# Fitting an antibody to the surface of phosphatase TM_1254

How can a binder cover nonpolar side chains that lie among charged ones? Shielding a leucine from water is usually favorable, but burying the glutamate beside it is costly unless a polar partner takes the water's place. An antibody Fv faces this problem on the phosphorylated carbohydrates phosphatase TM_1254 from Bacillota.

Target sequence: MRGAIFDVDGTLLDSMQVWWDVVVDFFKEHGVELPYEEAKEYKEMTMNESIPTIKNRLNLDLSFEELSNTFMHMGLKQYETTVPLKKGADKYLKKLHNSGIKIAIATSGYEELCKTAFTRLGVWNYIDACAFSSEVGVNKSNPDVYLLAAKRIGIPPEECTVFEDITTGIGGAKKGGFSTCAIFDETNADETDALKQLSDHYITGWEELL

Starting antibody: VH: QVQLQESGPGLVKPSETLSLTCTVSGFPIDLYALHWVRQAPGKGLEWLGVILVFGKTKYNTPFTSRLTISVDTSKNQFSLKLSSVTAADTAVYYCARQEGQAFDHWGQGTLVTVSS VL: EIVLTQSPDFQSVTPKEKVTITCRASQSVFLSFHWYQQKPDQSPKLLIKHFFRLESGIPSRFSGSGSGTDFTLTINSLEAEDAATYYCQQSLEYPWTFGQGTKLEIK

Predicted structure:
Amino acid sequence: MRGAIFDVDGTLLDSMQVWWDVVVDFFKEHGVELPYEEAKEYKEMTMNESIPTIKNRLNLDLSFEELSNTFMHMGLKQYETTVPLKKGADKYLKKLHNSGIKIAIATSGYEELCKTAFTRLGVWNYIDACAFSSEVGVNKSNPDVYLLAAKRIGIPPEECTVFEDITTGIGGAKKGGFSTCAIFDETNADETDALKQLSDHYITGWEELL
Amino acid sequence: QVQLQESGPGLVKPSETLSLTCTVSGFPIDLYALHWVRQAPGKGLEWLGVILVFGKTKYNTPFTSRLTISVDTSKNQFSLKLSSVTAADTAVYYCARQEGQAFDHWGQGTLVTVSS
Amino acid sequence: EIVLTQSPDFQSVTPKEKVTITCRASQSVFLSFHWYQQKPDQSPKLLIKHFFRLESGIPSRFSGSGSGTDFTLTINSLEAEDAATYYCQQSLEYPWTFGQGTKLEIK
Repeated sequence: MRGAIFDVDGTLLDSMQVWWDVVVDFFKEHGVELPYEEAKEYKEMTMNESIPTIKNRLNLDLSFEELSNTFMHMGLKQYETTVPLKKGADKYLKKLHNSGIKIAIATSGYEELCKTAFTRLGVWNYIDACAFSSEVGVNKSNPDVYLLAAKRIGIPPEECTVFEDITTGIGGAKKGGFSTCAIFDETNADETDALKQLSDHYITGWEELL
Repeated sequence: QVQLQESGPGLVKPSETLSLTCTVSGFPIDLYALHWVRQAPGKGLEWLGVILVFGKTKYNTPFTSRLTISVDTSKNQFSLKLSSVTAADTAVYYCARQEGQAFDHWGQGTLVTVSS
Repeated sequence: EIVLTQSPDFQSVTPKEKVTITCRASQSVFLSFHWYQQKPDQSPKLLIKHFFRLESGIPSRFSGSGSGTDFTLTINSLEAEDAATYYCQQSLEYPWTFGQGTKLEIK
């Protein structure tokens, strides 16, 4: 392995927690401490699925779009301030960097959020290149974003490993001729068997590779 | 220094093909999505299309039958061909580089007049 | 196709005043929304990415905000050099589209 290509959300960043924190903080701002069992229900819902329930629960006179925007802004703020790395991600990135392995990011996310979060977390200097799905015009079921990442670090796909937490991304990477390593994320636990079958390697956390 | 510069004929006759070239420097041309945008005199900006990093193209709906965008990496150039032009195609034509989701660098623009 | 509608089309402004330009998208575009400045006889210049992020080298008097479909560009203390046409742009889906433009002129 001469190159390592990482997904961001659910792979390097423990950012799936952002939705939970947004919901809890929003209820607090409206004077409601959610009981644990009610709060747990939102953890299993998307933002769009949650909005009608939250509107009803708090008796809000806000549009779907107004509430969606509020939640998106709250989520973006967390990337700037609080979103952590997954446990051991910093140590693994440092290990790869010190070994001379080139490191790239391939994400459907936004450049400014990745850069802001990784700079705050002290790992931006390990990242040799970034690739964003918007630059290739197709989603991660296609290999294009991973191929762009590999090209930017100057390492051929067959000498790179793609690290992902979802079957769509692993599938896209395989189409590009990459070695694949899936990492567990709680929000994708239902895909665990598929990820183990599809991927060359499967890990439950970055500490397994230290 | 990132630079883009449009070149081509400033006058094109109706029914002919408008052909422009954008020469780039200061960045690897094959690592960026590259766009064409035009602006008719006294009018707003109109997105024409893009050539994506691996050669796929997307064109604005009115131009799908007339527009071709291509890249020549050996010359650090990408080009626009717009066939069957009319006076409505008179505009300043800009090339632009995509960084993330926005146009971070633009060429200076070149005026193309379609007239007999 | 996502339509961006700017308001106003034209505004005559006095230096040091606060100026507000709006852009409404026909559907939510989230962070896929940007502002450009075009001075007379110049190329457009990226001003704000992702509706709120000032591009490097842009004066702090410029700011952006948004609410999914409704976006605002604010100039808190207008300078004479800010006389230009301002365009919003969406990058959520092809075809990428611009607003019709808002022209600011000095009184």

Heavy- and light-chain residues carry the prefixes H: and L:, and target residues have none. Numbering runs sequentially along each chain and follows no antibody scheme. All structures and outcomes here come from computation, with no affinity measured. Each variant is built on and compared with the reference, the best design so far.

## The heavy-chain loops and the light-chain framework

H:A33Y enlarges a CDR-H1 alanine that only grazes E135. The variant comes out far behind in the prediction. The tyrosine cannot be placed with confidence, so the cause is uncertain, though there may be too little room for a ring. The alanine stays.

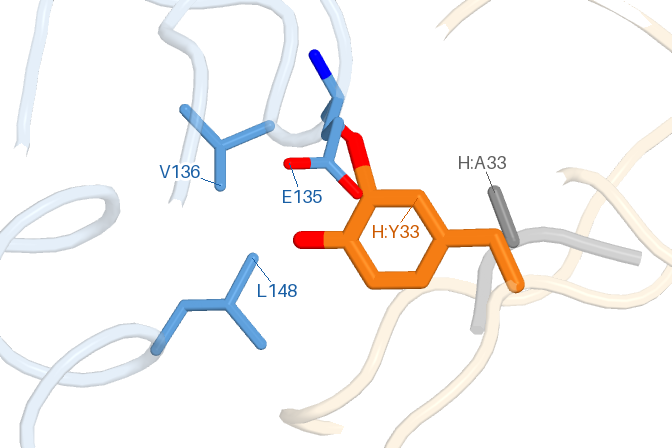
H:A33Y near E135, V136 and L148, with the old side chain in gray, the new one in orange and target residues in blue. The close-ups each come from a single predicted structure, whose polar contacts are dashed; the text follows the consensus of the predictions, so the two can differ.

L:K49Y replaces a framework lysine that rests against E112 and forms a salt bridge with it. Predicted binding is about the same, and the lysine is retained. The tyrosine just brushes E112, but L:R53 now pairs with that glutamate and L:T69 meets E65, which may offset the loss.

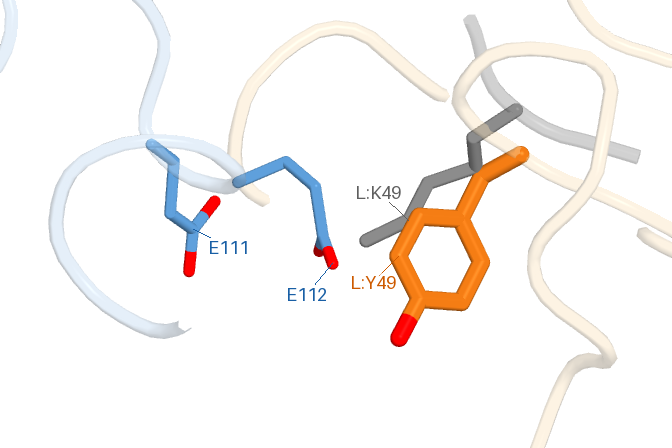
L:K49Y beside target residues E111 and E112.

H:K56R alters a CDR-H2 lysine that makes glancing contact with V138. This mutation is predicted to boost binding, and the variant becomes the reference. Arginine lies more fully against V138, suggesting that its longer reach and flat guanidinium group cover this target loop better while preserving the charge.

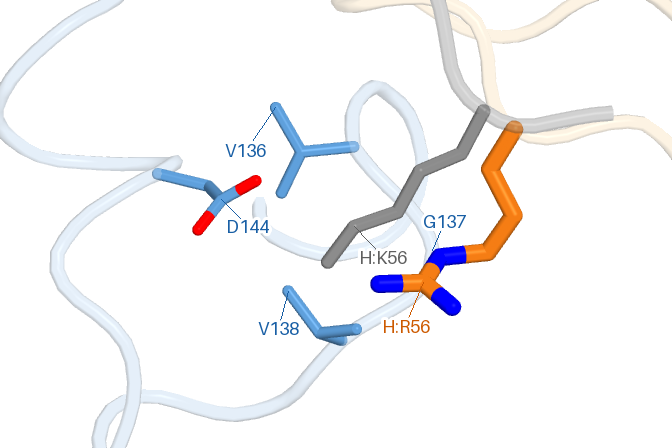
H:K56R with target residues V136, G137, V138 and D144.

## The helical faces around L76 and L148

L:F52S removes a CDR-L2 ring that lies against L76 and E80. The variant draws level in the prediction and is not adopted. Serine finds no lasting partner, and the hydrogen bond from L:S32 to Y110 disappears, so these contacts apparently add little overall.

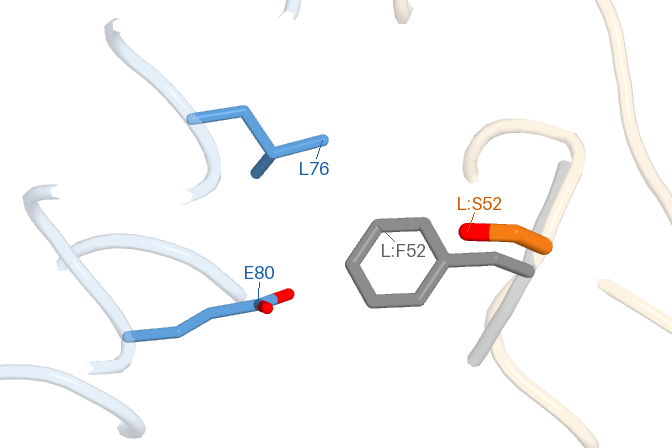
L:F52S next to target residues L76 and E80.

H:F54R/L:S32L changes both chains. In CDR-H2, H:F54 covers V136, D144, L147 and L148, while L:S32 in CDR-L1 hydrogen-bonds to Y110. The pair is predicted to diminish binding and is dropped. Arginine forms a salt bridge with D144 but leaves the nonpolar residues, and leucine touches Y110 without a hydrogen bond. The backbone bond from H:G100 to S134 is among the other losses. Uncovering the hydrophobic patch is a plausible cause, although this variant cannot separate the mutations.

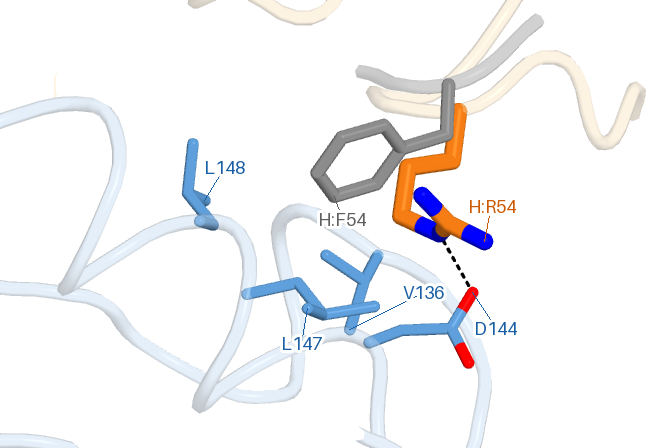
H:F54R among target residues V136, D144, L147 and L148.

L:L31I moves the branch point of a CDR-L1 leucine nestled against L76, Y110 and L113. The prediction hardly shifts, and leucine stays. Isoleucine reaches the same residues, which probably explains the tolerance despite some rearranged contacts elsewhere.

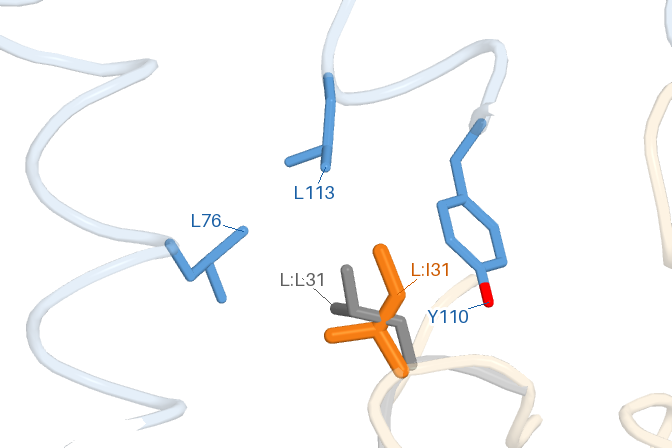
L:L31I with target residues L76, Y110 and L113.

H:F54R/L:L31Y replaces both the ring over the L147 and L148 patch and that same light-chain leucine. This variant falls far behind in the prediction and is discarded. Tyrosine keeps the contacts with L76, Y110 and L113, while arginine again engages only D144. Nearby, L:F51 loses H73 and L:F52 loses L76, but neither mutation can be blamed from this pair alone.

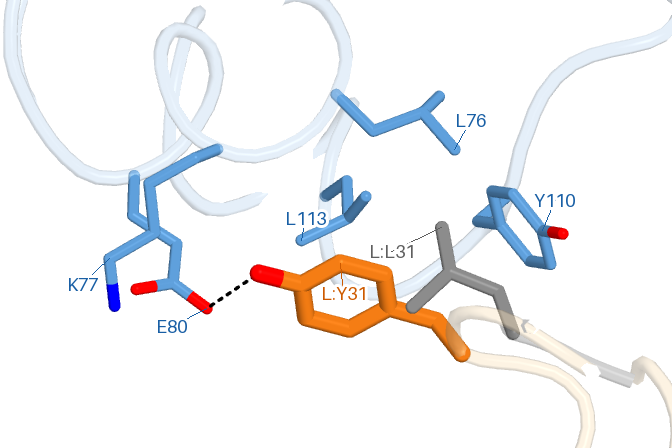
L:L31Y amid target residues L76, K77, E80, Y110 and L113.

H:G100A/L:F52S adds a methyl group to a CDR-H3 glycine whose backbone hydrogen-bonds to E111 and S134, and removes the ring beside L76 and E80. Predicted binding is essentially unchanged, so the reference stands. Alanine touches E111 but lacks the glycine's hydrogen bonds, and serine has no stable contact. The added packing may simply balance the lost bonds.

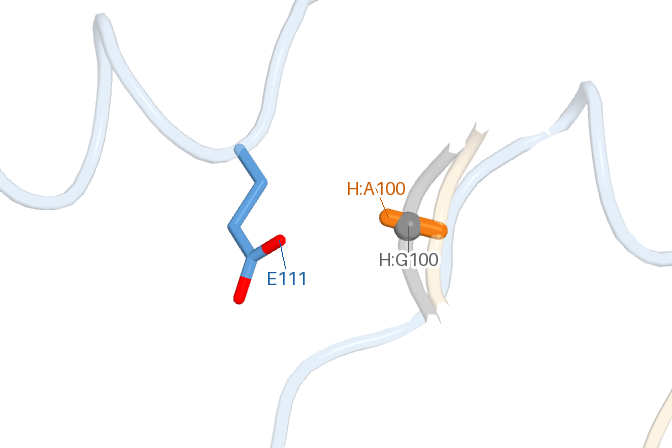
H:G100A beside target residue E111.

H:F54R by itself exchanges the ring spanning V136, D144, L147 and L148 for a charged side chain. It is predicted to diminish binding sharply, and phenylalanine stays. The salt bridge to D144 forms again, but it seems a poor substitute for covering the valine and leucines. This mutation could account for the setbacks in both pairs containing it, though the contacts do not explain why the pair with L:S32L suffers less.

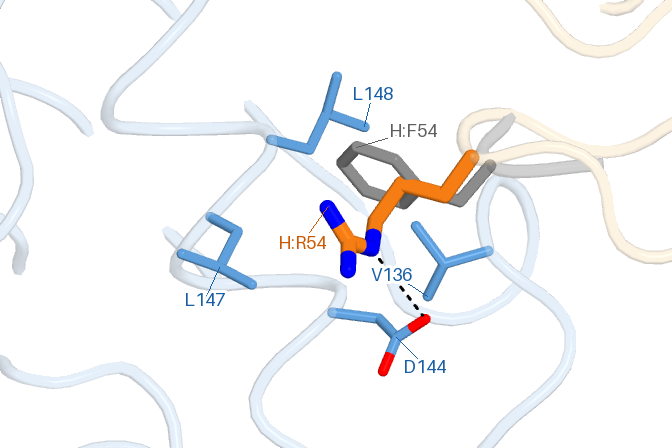
H:F54R shown with V136, D144, L147 and L148 of the target.

L:F30G strips the side chain from a CDR-L1 residue resting on M72. The variant comes out behind in the prediction and is set aside. Glycine makes no persistent contact, and L:S32 loses its bond to Y110, although L:F51 now reaches M72. Lost nonpolar surface and a more flexible loop could both contribute.

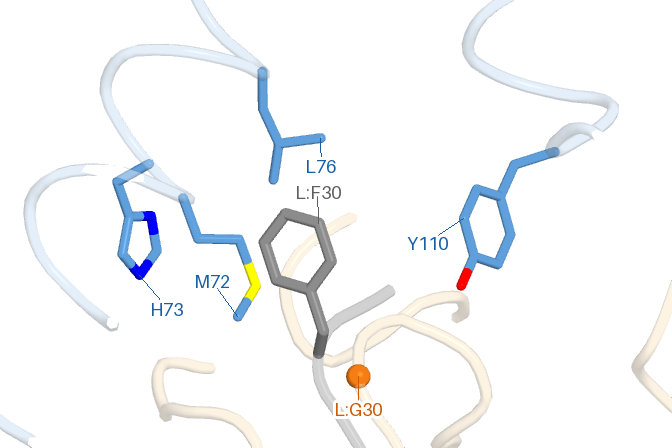
L:F30G near target residues M72, H73, L76 and Y110.

## The S134 to G137 segment and the neighboring glutamates

H:L52F/H:A102Y enlarges a CDR-H2 leucine that contacts V136 and a CDR-H3 alanine with no regular target partner. The pair comes out ahead in the prediction, and both mutations join H:K56R in the reference. Phenylalanine spreads across E135, V136 and G137, while tyrosine skims E111 and E112. The broader coverage at H:52 is a plausible reason, but the gain can be assigned only to the pair.

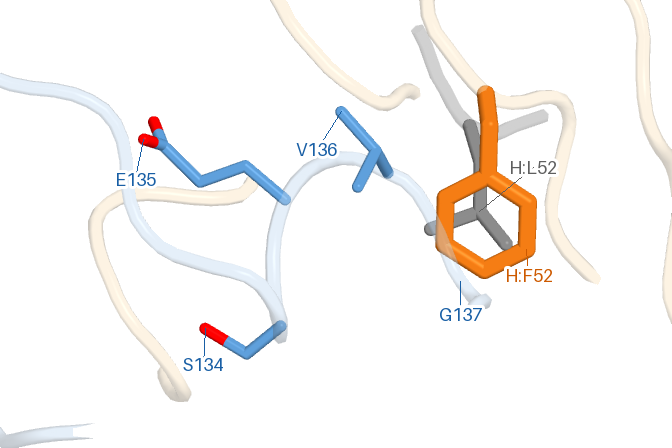
H:L52F along target residues S134, E135, V136 and G137.

L:R53F replaces a CDR-L2 arginine that forms a salt bridge with E80 and a hydrogen bond with T116. Predicted binding holds steady, and arginine is kept. The ring settles against E112, while the L:G68 backbone and L:T69 gain hydrogen bonds to N69 and E65, respectively. These may compensate for the arginine's polar contacts.

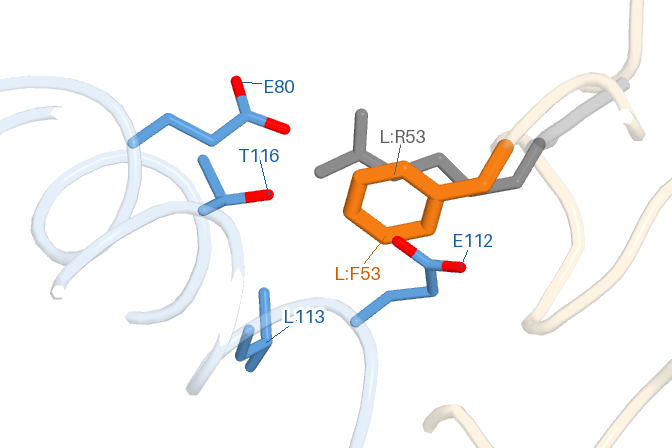
L:R53F with target residues E80, E112, L113 and T116.

L:F52S returns on the updated reference, where the ring contacts L76. The prediction is again a tie, and the mutation is left out. Serine stays clear of the target, while the H:Q101 backbone gains a bond to E111. This light-chain ring appears dispensable in either background.

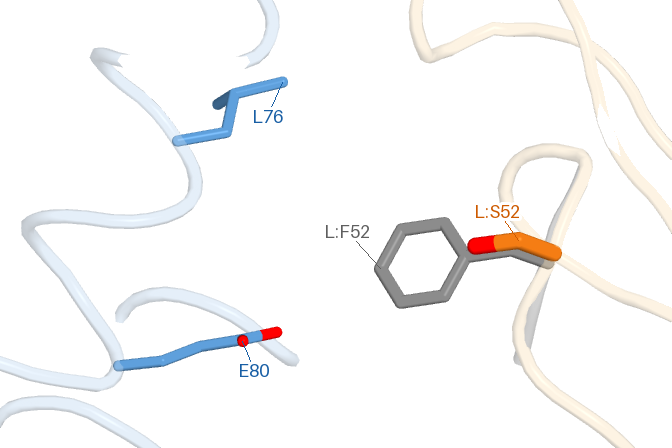
L:F52S beside L76 and E80 of the target.

H:L31T/H:F52I shrinks a CDR-H1 leucine lying along K151 and R152, together with the ring covering E135 to G137. The combination is predicted to diminish binding and is not carried forward. Threonine keeps K151 and the backbone hydrogen bond to R152 but loses the packing against that arginine, and isoleucine reaches only V136. Reduced coverage at either position could be responsible.

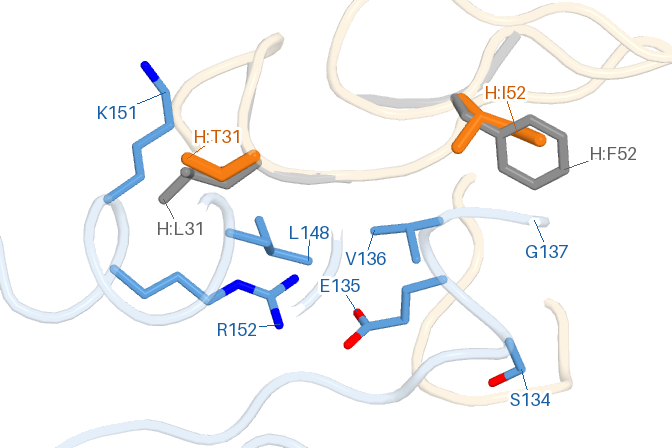
H:L31T/H:F52I with target residues S134 to G137, L148, K151 and R152.

H:E99D shortens an acidic CDR-H3 residue that sits near the similarly charged E111. The variant comes out neither ahead nor behind in the prediction, so glutamate remains. Aspartate is close to both E111 and E135, which suggests that shortening the side chain leaves any repulsion unresolved.

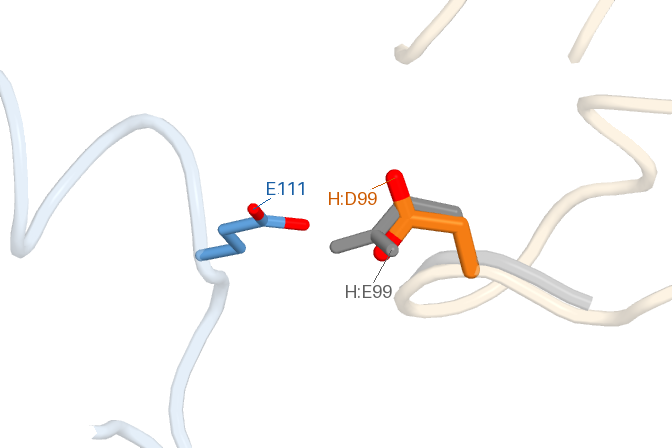
H:E99D near target residue E111.

H:G100A, now on its own, modifies the glycine whose backbone bonds to S134. It is predicted to boost binding and enters the reference. Alanine preserves that bond and fits against E111 and F132. H:Y102 also closes in on E111, L:F30 on Y110 and L:L31 on E112, although some contacts lapse, including the salt bridge from L:R53 to E80. In the earlier H:G100A/L:F52S tie, alanine neither reaches F132 nor keeps the S134 bond. The intervening H:L52F/H:A102Y may position the loop so that the methyl group can contribute.

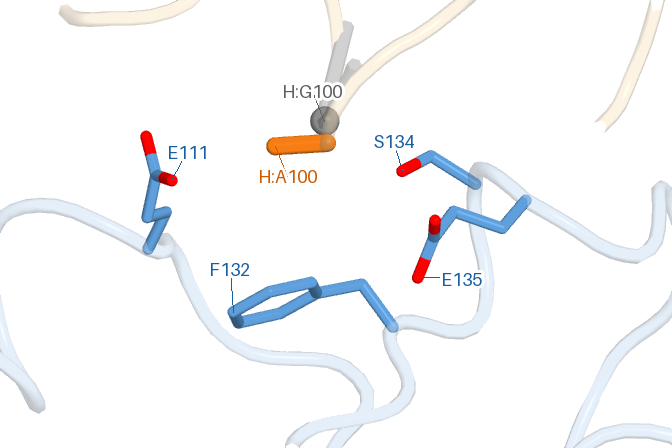
H:G100A among target residues E111, F132, S134 and E135.

## The interface as a whole

The best design carries H:L52F/H:K56R/H:G100A/H:A102Y with an unchanged light chain. It comes out far ahead of the starting antibody in the prediction, and its interface is modelled with confidence.

Final antibody: VH: QVQLQESGPGLVKPSETLSLTCTVSGFPIDLYALHWVRQAPGKGLEWLGVIFVFGRTKYNTPFTSRLTISVDTSKNQFSLKLSSVTAADTAVYYCARQEAQYFDHWGQGTLVTVSS VL: EIVLTQSPDFQSVTPKEKVTITCRASQSVFLSFHWYQQKPDQSPKLLIKHFFRLESGIPSRFSGSGSGTDFTLTINSLEAEDAATYYCQQSLEYPWTFGQGTKLEIK

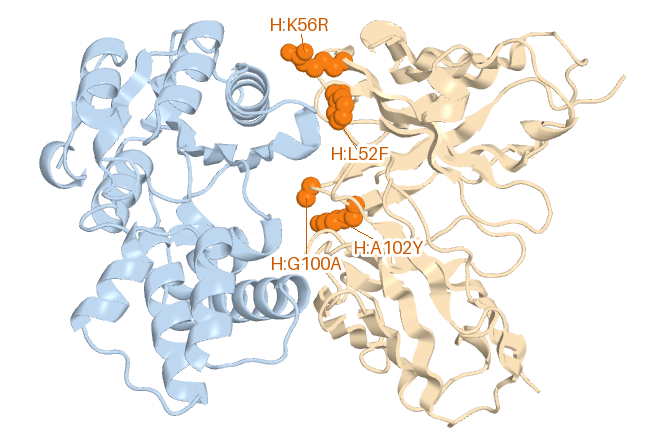
The final complex, with the target in pale blue, the antibody in pale orange and the mutated side chains as orange spheres.

The predictions favor nonpolar coverage supported by polar contacts. CDR-H2 supplies much of it: phenylalanine at H:54 over L147 and L148, and arginine at H:56 along V138, where it also pairs with D144 in the final model. Aromatic rings at H:52, across E135 to G137, and at H:102, beside E111, are favored together. With those present, alanine suits H:100, filling space near F132 while its backbone bonds to S134. H:D30 and H:L31 engage K151 and R152 at the basic end of the site.

On the light chain, the predictions favor keeping the ring at L:30 and accept leucine or isoleucine at L:31. Positions L:49, L:52 and L:53 tolerate the substitutions tried. The changes to avoid are tyrosine at H:33, glycine at L:30, shrinking H:31 and H:52 together, and trading the hydrophobic cover at H:54 for a salt bridge.